Mutating a nanobody against a bacterial cupin protein

The target, a bacterial cupin domain-containing protein, has this sequence: MEKHNLKHLGDGIVESWKSFNISQVNSNNVRFRVMENVTASWHSHSTSDELFYVISGTVHIDTEDGTHTLSANELLIVPAKTKHRARVEGKATLLVIDKIE

The starting binder, a nanobody, has this one: QVQLQESGGGLVQAGGSLRLSCAVSGSLSSSSSMDWYRQAPGKQRELVASLFDRDGAMYADSVKGRFTITRDNAKNTVYLQMNSLKPEDTAVYYCHALDNSLRLGRRGPRYWGQGTQVTVSS

Folding the sequences together gives this model.
Amino acid sequence: MEKHNLKHLGDGIVESWKSFNISQVNSNNVRFRVMENVTASWHSHSTSDELFYVISGTVHIDTEDGTHTLSANELLIVPAKTKHRARVEGKATLLVIDKIE
Amino acid sequence: QVQLQESGGGLVQAGGSLRLSCAVSGSLSSSSSMDWYRQAPGKQRELVASLFDRDGAMYADSVKGRFTITRDNAKNTVYLQMNSLKPEDTAVYYCHALDNSLRLGRRGPRYWGQGTQVTVSS
């Protein structure tokens, strides 16, 4: 087992968008993500939910019914079949948990 | 060993289209990301498009709505469709892959192609 320091896990990352697999918990991936001045394309997952937890910065999760804005220590679970996109102005770091497929 | 080979570059008129291909030889992990970068003369290399496996695609603001990144897993190939090309898009375009595994606090290996030249004339 390996401890991870989420405050420092993104140190030295120069890319404006990167996602790293930290580990797996049961049937789920635990991923660390860095986003800087980027907007993902719209997408959805037919069979799995997706959890976004903001470690630092501000992340906007756009859906067809509106935008959910997450600050540090906030999370959102996007249910399966929900069309969404993540959007960040500035820099943000996140945990993302989703089903292993 | 993973190798990336770009193709599809060339000379095109402004307003035209090109499709770049990146053939992947070897095995990338299923958690690997695929990206396109470009470098114009005298400028730093910049990210143009990134394809996350399950989280959609991302584009630099300068290319949004004009460029599309896609992957064909059966052919082990990533594409960059470039439409409405401008002279400012002139650059060497590089395919990039990153194994997103995080082991012992270290990131997995990254791979670069050799680059393909795109020249857009006015």

The site lies largely on the target's strands, including W17 to Q24, R31, R33 and N37 to A40, bordered by helical L9 and loop residues such as E15, H43, H45 and E101. Numbering is sequential along each chain, not by an antibody scheme. All structures and binding outcomes here are computed estimates, and none has been measured. Mutations are always in the binder, and each design is compared with the baseline, the best so far. The starting nanobody cannot be placed on the target reliably.

1. The predicted consequence of N100G+L102F, both in CDR3, is strengthened binding. The binder now has a credible pose, with F102 against the target's H4, L9, F20 and I22, and G100 just grazing target F20, N21 and I22. An aromatic ring suits this mostly hydrophobic patch, and glycine may let the loop approach, but neither mutation can be credited alone. This becomes the baseline.

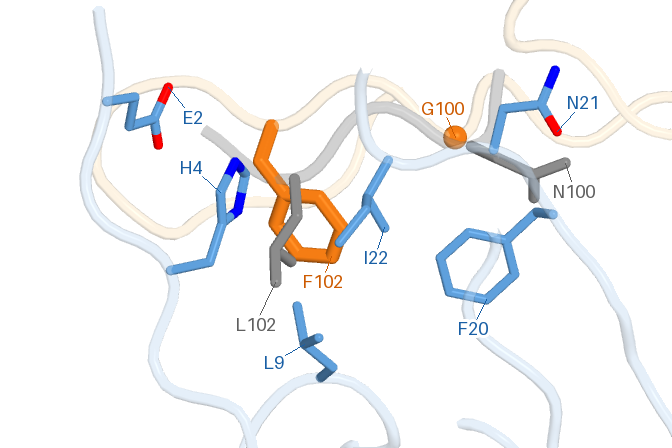
N100G+L102F near target H4, L9, F20, N21 and I22, with the old binder laid onto the new pose, old side chains gray, new ones orange and target residues blue. Only one of the repeated predictions is pictured each time, with dashes for its possible hydrogen bonds; a bond that most other predictions lack is treated as absent in the text.

2. If the binder is edited by L98Q+S101W, again in CDR3, it is expected to bind far more strongly. Where S101 only brushed target N21, W101 lies across N21, I22, S23 and Q24. Binder Q98 keeps the leucine's contact with target F20 but not K18. Binder R107 gains a salt bridge to target E15, while the loop loses contacts with target E2, H4 and the L9 backbone. Tryptophan's broad cover of the strand is a plausible cause, though its share is not isolated. Both mutations are kept.

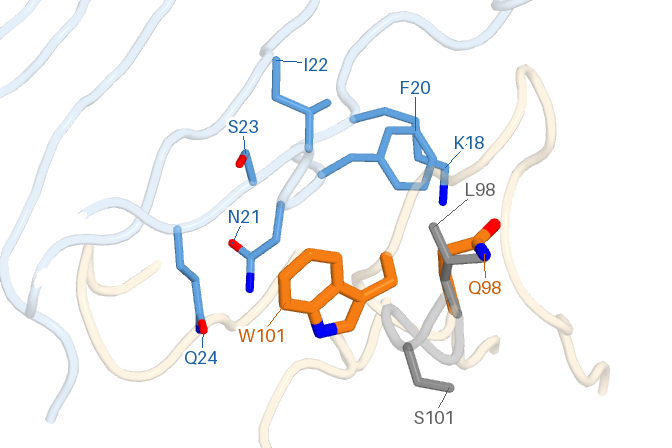
L98Q+S101W beside target K18 and F20 to Q24, with the old binder laid onto the new pose.

3. As a variant of the baseline, G56R in CDR2 is a stronger predicted binder. Glycine hardly reached target S41, whereas arginine rests against target H43, hydrogen-bonds to it and forms a salt bridge with target E50. Binder D53 also pairs with target R31, although binder F52 leaves target W17. The added reach appears to outweigh the like charge of target R33 nearby. R56 joins the baseline.

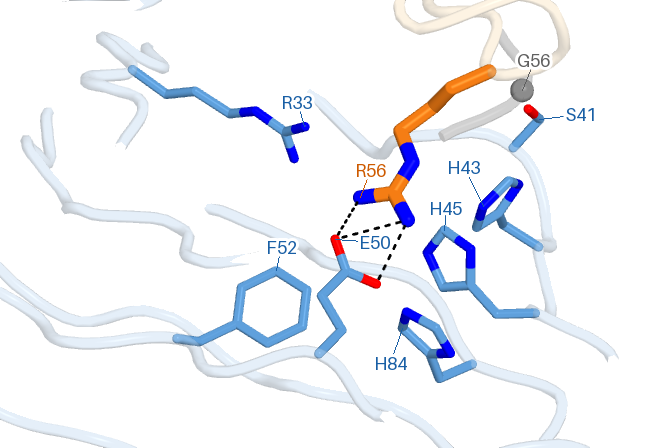
G56R with target R33, S41, H43, H45 and E50.

4. M58I, in CDR2, pushes predicted binding upward. Both side chains touch target W17, V38 and A40, but isoleucine trades M35 for T39. Backbone hydrogen bonds appear from binder Y59 to target T39 and from binder D61 to target N37, and binder F52 returns to W17. Beta-branched isoleucine favors an extended backbone, which may encourage this strand pairing, offsetting lost links from binder D35 and Y37 to target K18 and E15. I58 is carried forward.

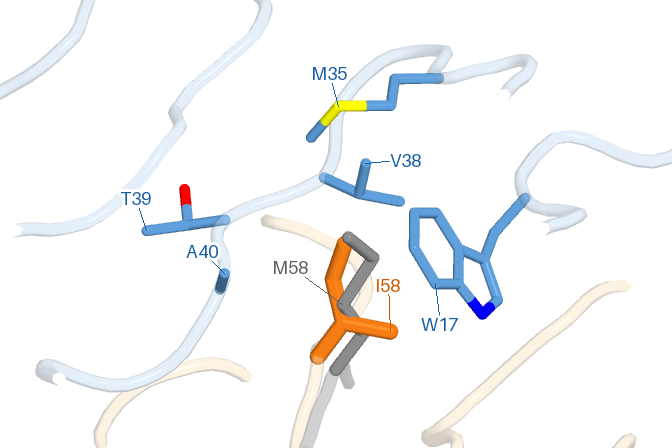
M58I among target W17, M35, V38, T39 and A40.

5. The modelled consequence of F52P, in CDR2, is greatly weakened binding. Proline still touches target W17, but binder L47 and S50 lose their hold on that tryptophan, and binder D53 loses its salt bridge to target R31. New links from binder S33 and D35 to target K18 do not compensate. Proline restricts the backbone and may, with these particular neighbors, set the loop awkwardly. The baseline stands.

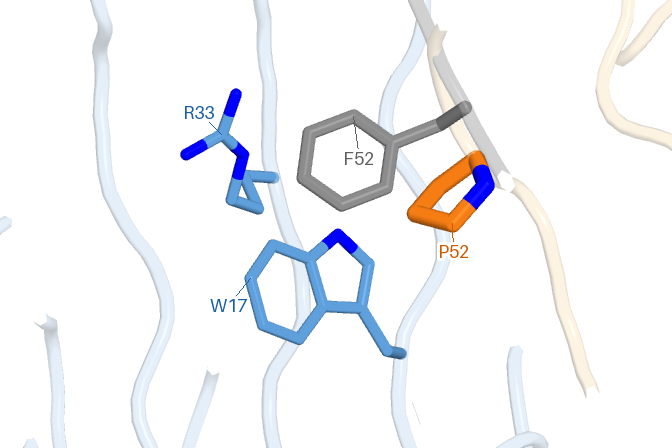
F52P near target W17 and R33.

6. With F102I+L104I in CDR3, the nanobody is expected to bind less strongly. F102 lay against target L9 and F20 and shared a backbone hydrogen bond with N21, whereas I102 only skims F20 and N21. Binder residue 104 leaves target E2 for L9 and F20, and binder G100 also loses its backbone bond to N21. The loop seems to slip out of its strand pairing, though either mutation could be responsible. Neither is kept.

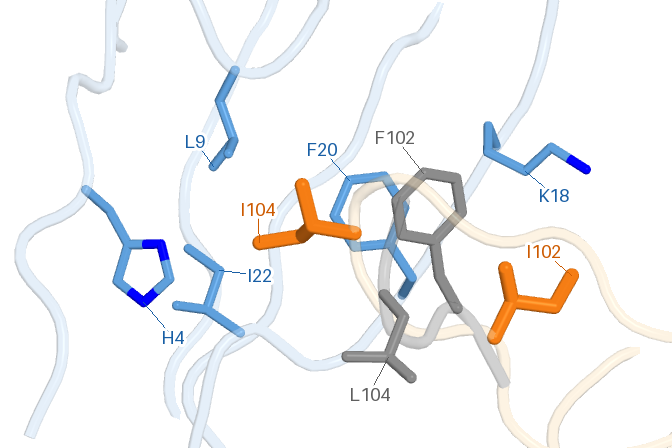
F102I+L104I near target H4, L9, F20 and I22, with the old binder laid onto the new pose.

7. The variant R56F+R107L, spanning CDR2 and CDR3, is a weaker predicted binder. F56 sits against target A40 and H43 but gives up the salt bridge to E50. L107 retains contact with target F20 but gives up the bridge to E15. Both escape a nearby positive charge, yet binder I58 and Q98 also lose contact with target T39 and F20, respectively. This design alone cannot apportion the cost, and the baseline is unchanged.

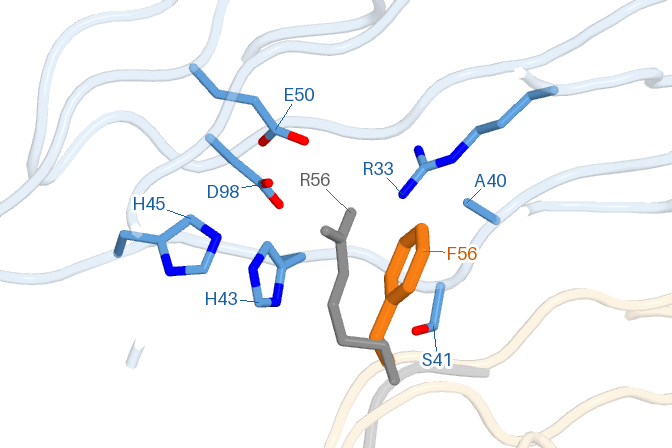
R56F with target R33, A40, H43 and E50.

8. R107L by itself leaves predicted binding about where it was. Leucine lies against target K18 and F20, losing arginine's attraction to E15 along with its repulsion from K18. Those effects may roughly cancel, so this salt bridge looks dispensable. The comparison also points to R56F as the likelier liability in design 7, at least in that setting. The baseline retains R107.

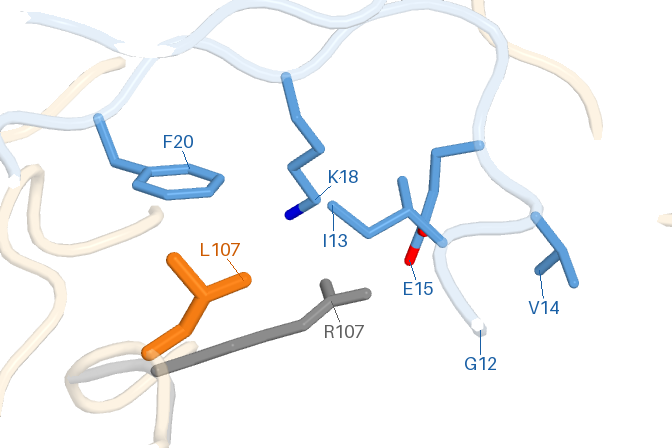
R107L beside target E15, K18 and F20.

9. The computed consequence of Y59S+R107I, in CDR2 and CDR3, is weakened binding. S59 preserves tyrosine's backbone hydrogen bond to target T39, but binder I58 loses its contact there. I107 touches target F20 without bridging to E15, and binder Q98 comes away from F20. Since leucine is tolerated at 107, lost charge is an unlikely explanation. Serine's lower strand preference or isoleucine's shape might matter, but the contacts do not settle it. Both are dropped.

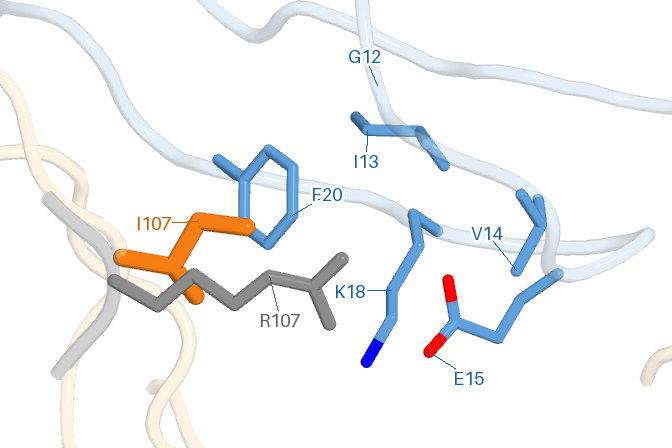
R107I beside target E15, K18 and F20.

10. If CDR2 is edited by F52P+R56F, the nanobody is expected to bind more strongly. P52 stays against target W17, while F56 exchanges the E50 salt bridge and R33 repulsion for contact with target A40 and H43. Binder R54 now forms salt bridges with target D98 and E101, despite approaching R31, and binder D53 no longer crowds the like-charged D98. Each mutation featured in a losing design earlier, so they appear to cooperate, perhaps by reshaping the loop to aim R54 at the acidic residues. This is the new baseline.

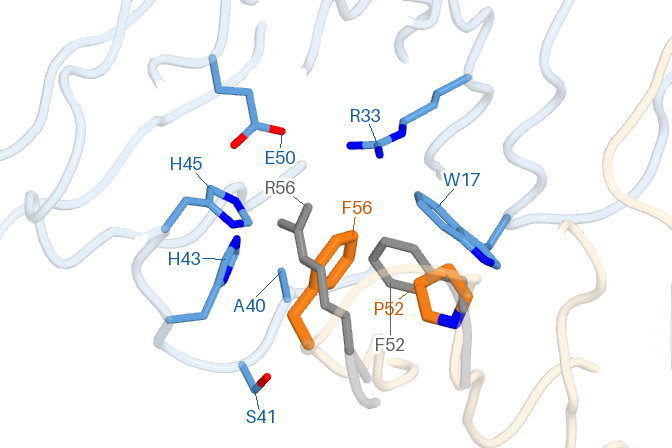
F52P+R56F among target W17, R33, A40, H43 and E50.

11. As a variant of this baseline, S50T+I58R in CDR2 is a far weaker predicted binder. No reliable pose remains, so new contacts cannot be read. Previously, S50 hydrogen-bonded to target W17, and I58 nestled among target W17, V38 and A40. A long, charged arginine probably fits that hydrophobic spot poorly, and threonine's extra methyl could crowd it, but their effects are not separated. The pair is discarded.

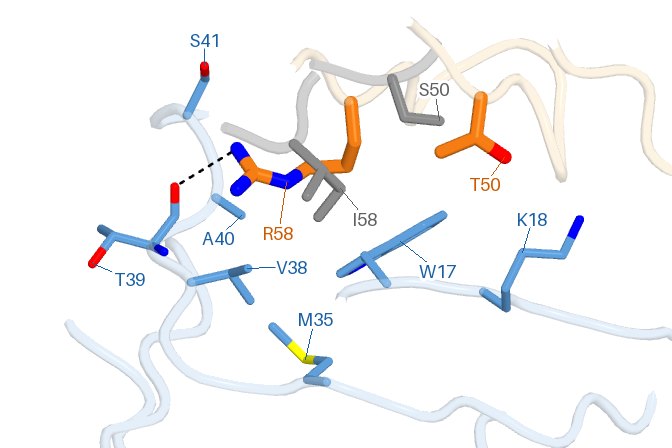
S50T+I58R near target W17, M35, V38 and A40.

12. F102L, a return to the starting CDR3 residue, basically moves predicted binding nowhere. Leucine keeps the contacts with target L9 and F20 and the backbone bond to N21, and adds I22, while binder Q98 loses a hydrogen bond to target K18. Position 102 thus appears to need hydrophobic bulk more than aromaticity, which hints that N100G mattered in design 1. F102 stays in the baseline.

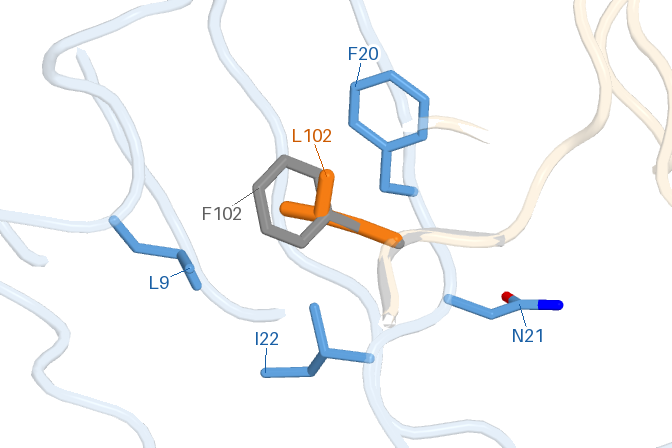
F102L against target L9, F20, N21 and I22.

13. The predicted consequence of D55H, in CDR2, is weakened binding. Aspartate scarcely touched target H43, whereas histidine leans on target H45 and hydrogen-bonds to E101. However, the salt bridges from binder D53 to target R31 and from binder R54 to target D98 disappear. A residue can apparently gain contacts while costing its neighbors more valuable ones. D55 is retained.

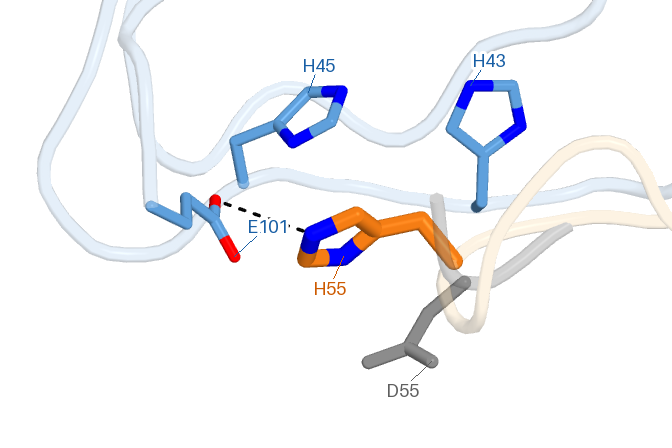
D55H with target H43, H45 and E101.

14. Given P52Y in CDR2, the nanobody is expected to bind far less strongly. Tyrosine abandons target W17 for S19 and R31, hydrogen-bonding to the latter. Binder R54 loses its bridges to target D98 and E101, and binder D53 again sits near the like-charged D98. This largely reverses the rearrangement of design 10, supporting the idea that proline shapes the loop when F56 is present. P52 remains.

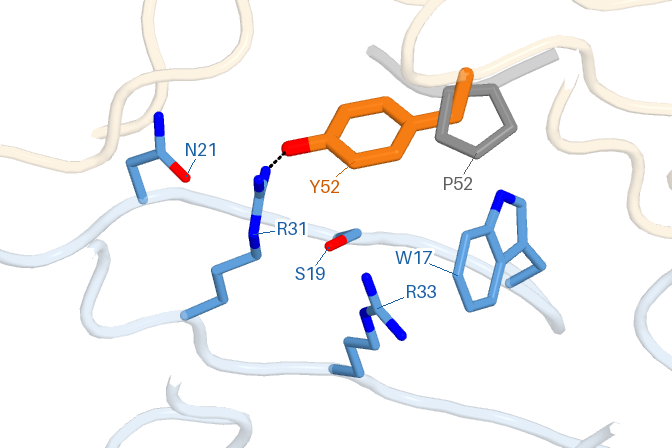
P52Y near target W17, S19 and R31.

15. The CDR2 variant Y59V is predicted to be about as effective a binder as the baseline. Valine maintains the backbone hydrogen bond to target T39, while binder F56 gains contact with target W17 and binder L104 loses some with target E2. Position 59 seems to work mainly through its backbone, which strand-favoring valine can present as well as tyrosine does. The baseline keeps Y59.

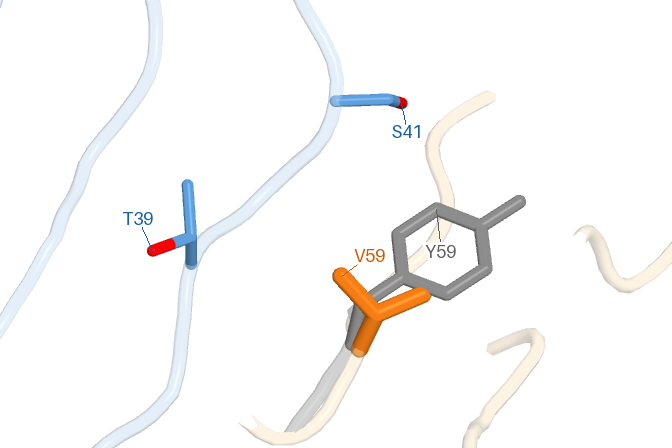
Y59V beside target T39 and S41.

16. F56E, in CDR2, pushes modelled binding sharply downward. Glutamate touches target S41 in place of A40 and H43. Binder L47 and S50 let go of target W17, and binder D53 separates from target R31. New salt bridges from binder D35 to target K18 and binder D55 to target R33 do not make up for this. Arginine and phenylalanine both reached H43, so losing that support may unsettle the loop. The mutation is rejected.

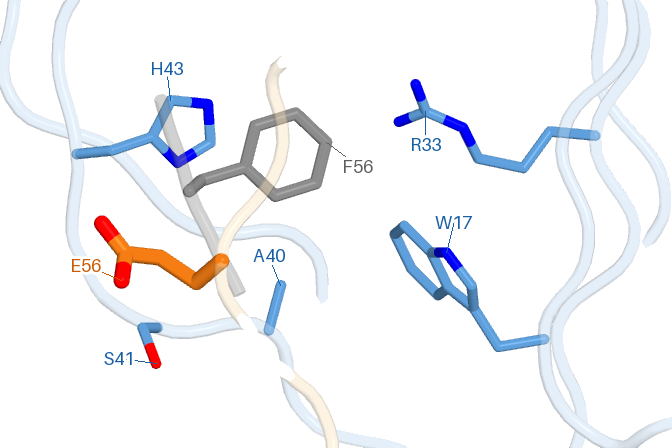
F56E with target W17, R33, A40, S41 and H43.

The best design overall is design 10, which differs from the start by F52P+G56F+M58I+L98Q+N100G+S101W+L102F. It has a confidently modelled interface and is predicted to bind far better than the starting nanobody.

Its sequence is: QVQLQESGGGLVQAGGSLRLSCAVSGSLSSSSSMDWYRQAPGKQRELVASLPDRDFAIYADSVKGRFTITRDNAKNTVYLQMNSLKPEDTAVYYCHAQDGWFRLGRRGPRYWGQGTQVTVSS

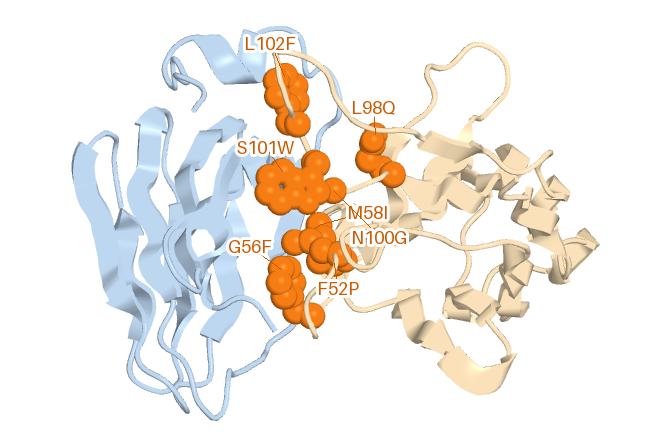
The whole final complex, with the target pale blue, the binder pale orange and side chains that differ from the start as orange spheres.

For this target, the predictions favor a binder that pairs its backbone with two strands: CDR3 positions 100 and 102 with target N21, and binder positions 57, 59 and 61 with target S41, T39 and N37. In CDR3 they favor glycine at 100, a broad tryptophan at 101 over target N21 to Q24, and phenylalanine or leucine at 102 against target L9 and F20. G100, W101 and Q98 each arrived in a pair, so their individual worth is uncertain. Position 107 accepts arginine or leucine.

Around target W17, the predictions favor keeping binder L47 and S50 in contact, with isoleucine at 58 and tyrosine or valine at 59. They prefer P52 and F56 as a unit, with F56 against target A40 and H43, binder D53 paired with target R31, and binder R54 with target D98 and E101. They advise against P52 alongside R56, tyrosine at 52, histidine at 55, glutamate at 56, and the combinations S50T+I58R, F102I+L104I and Y59S+R107I. More generally, avoid a new contact that comes at the price of the W17 grip, the strand pairing or the CDR2 salt bridges.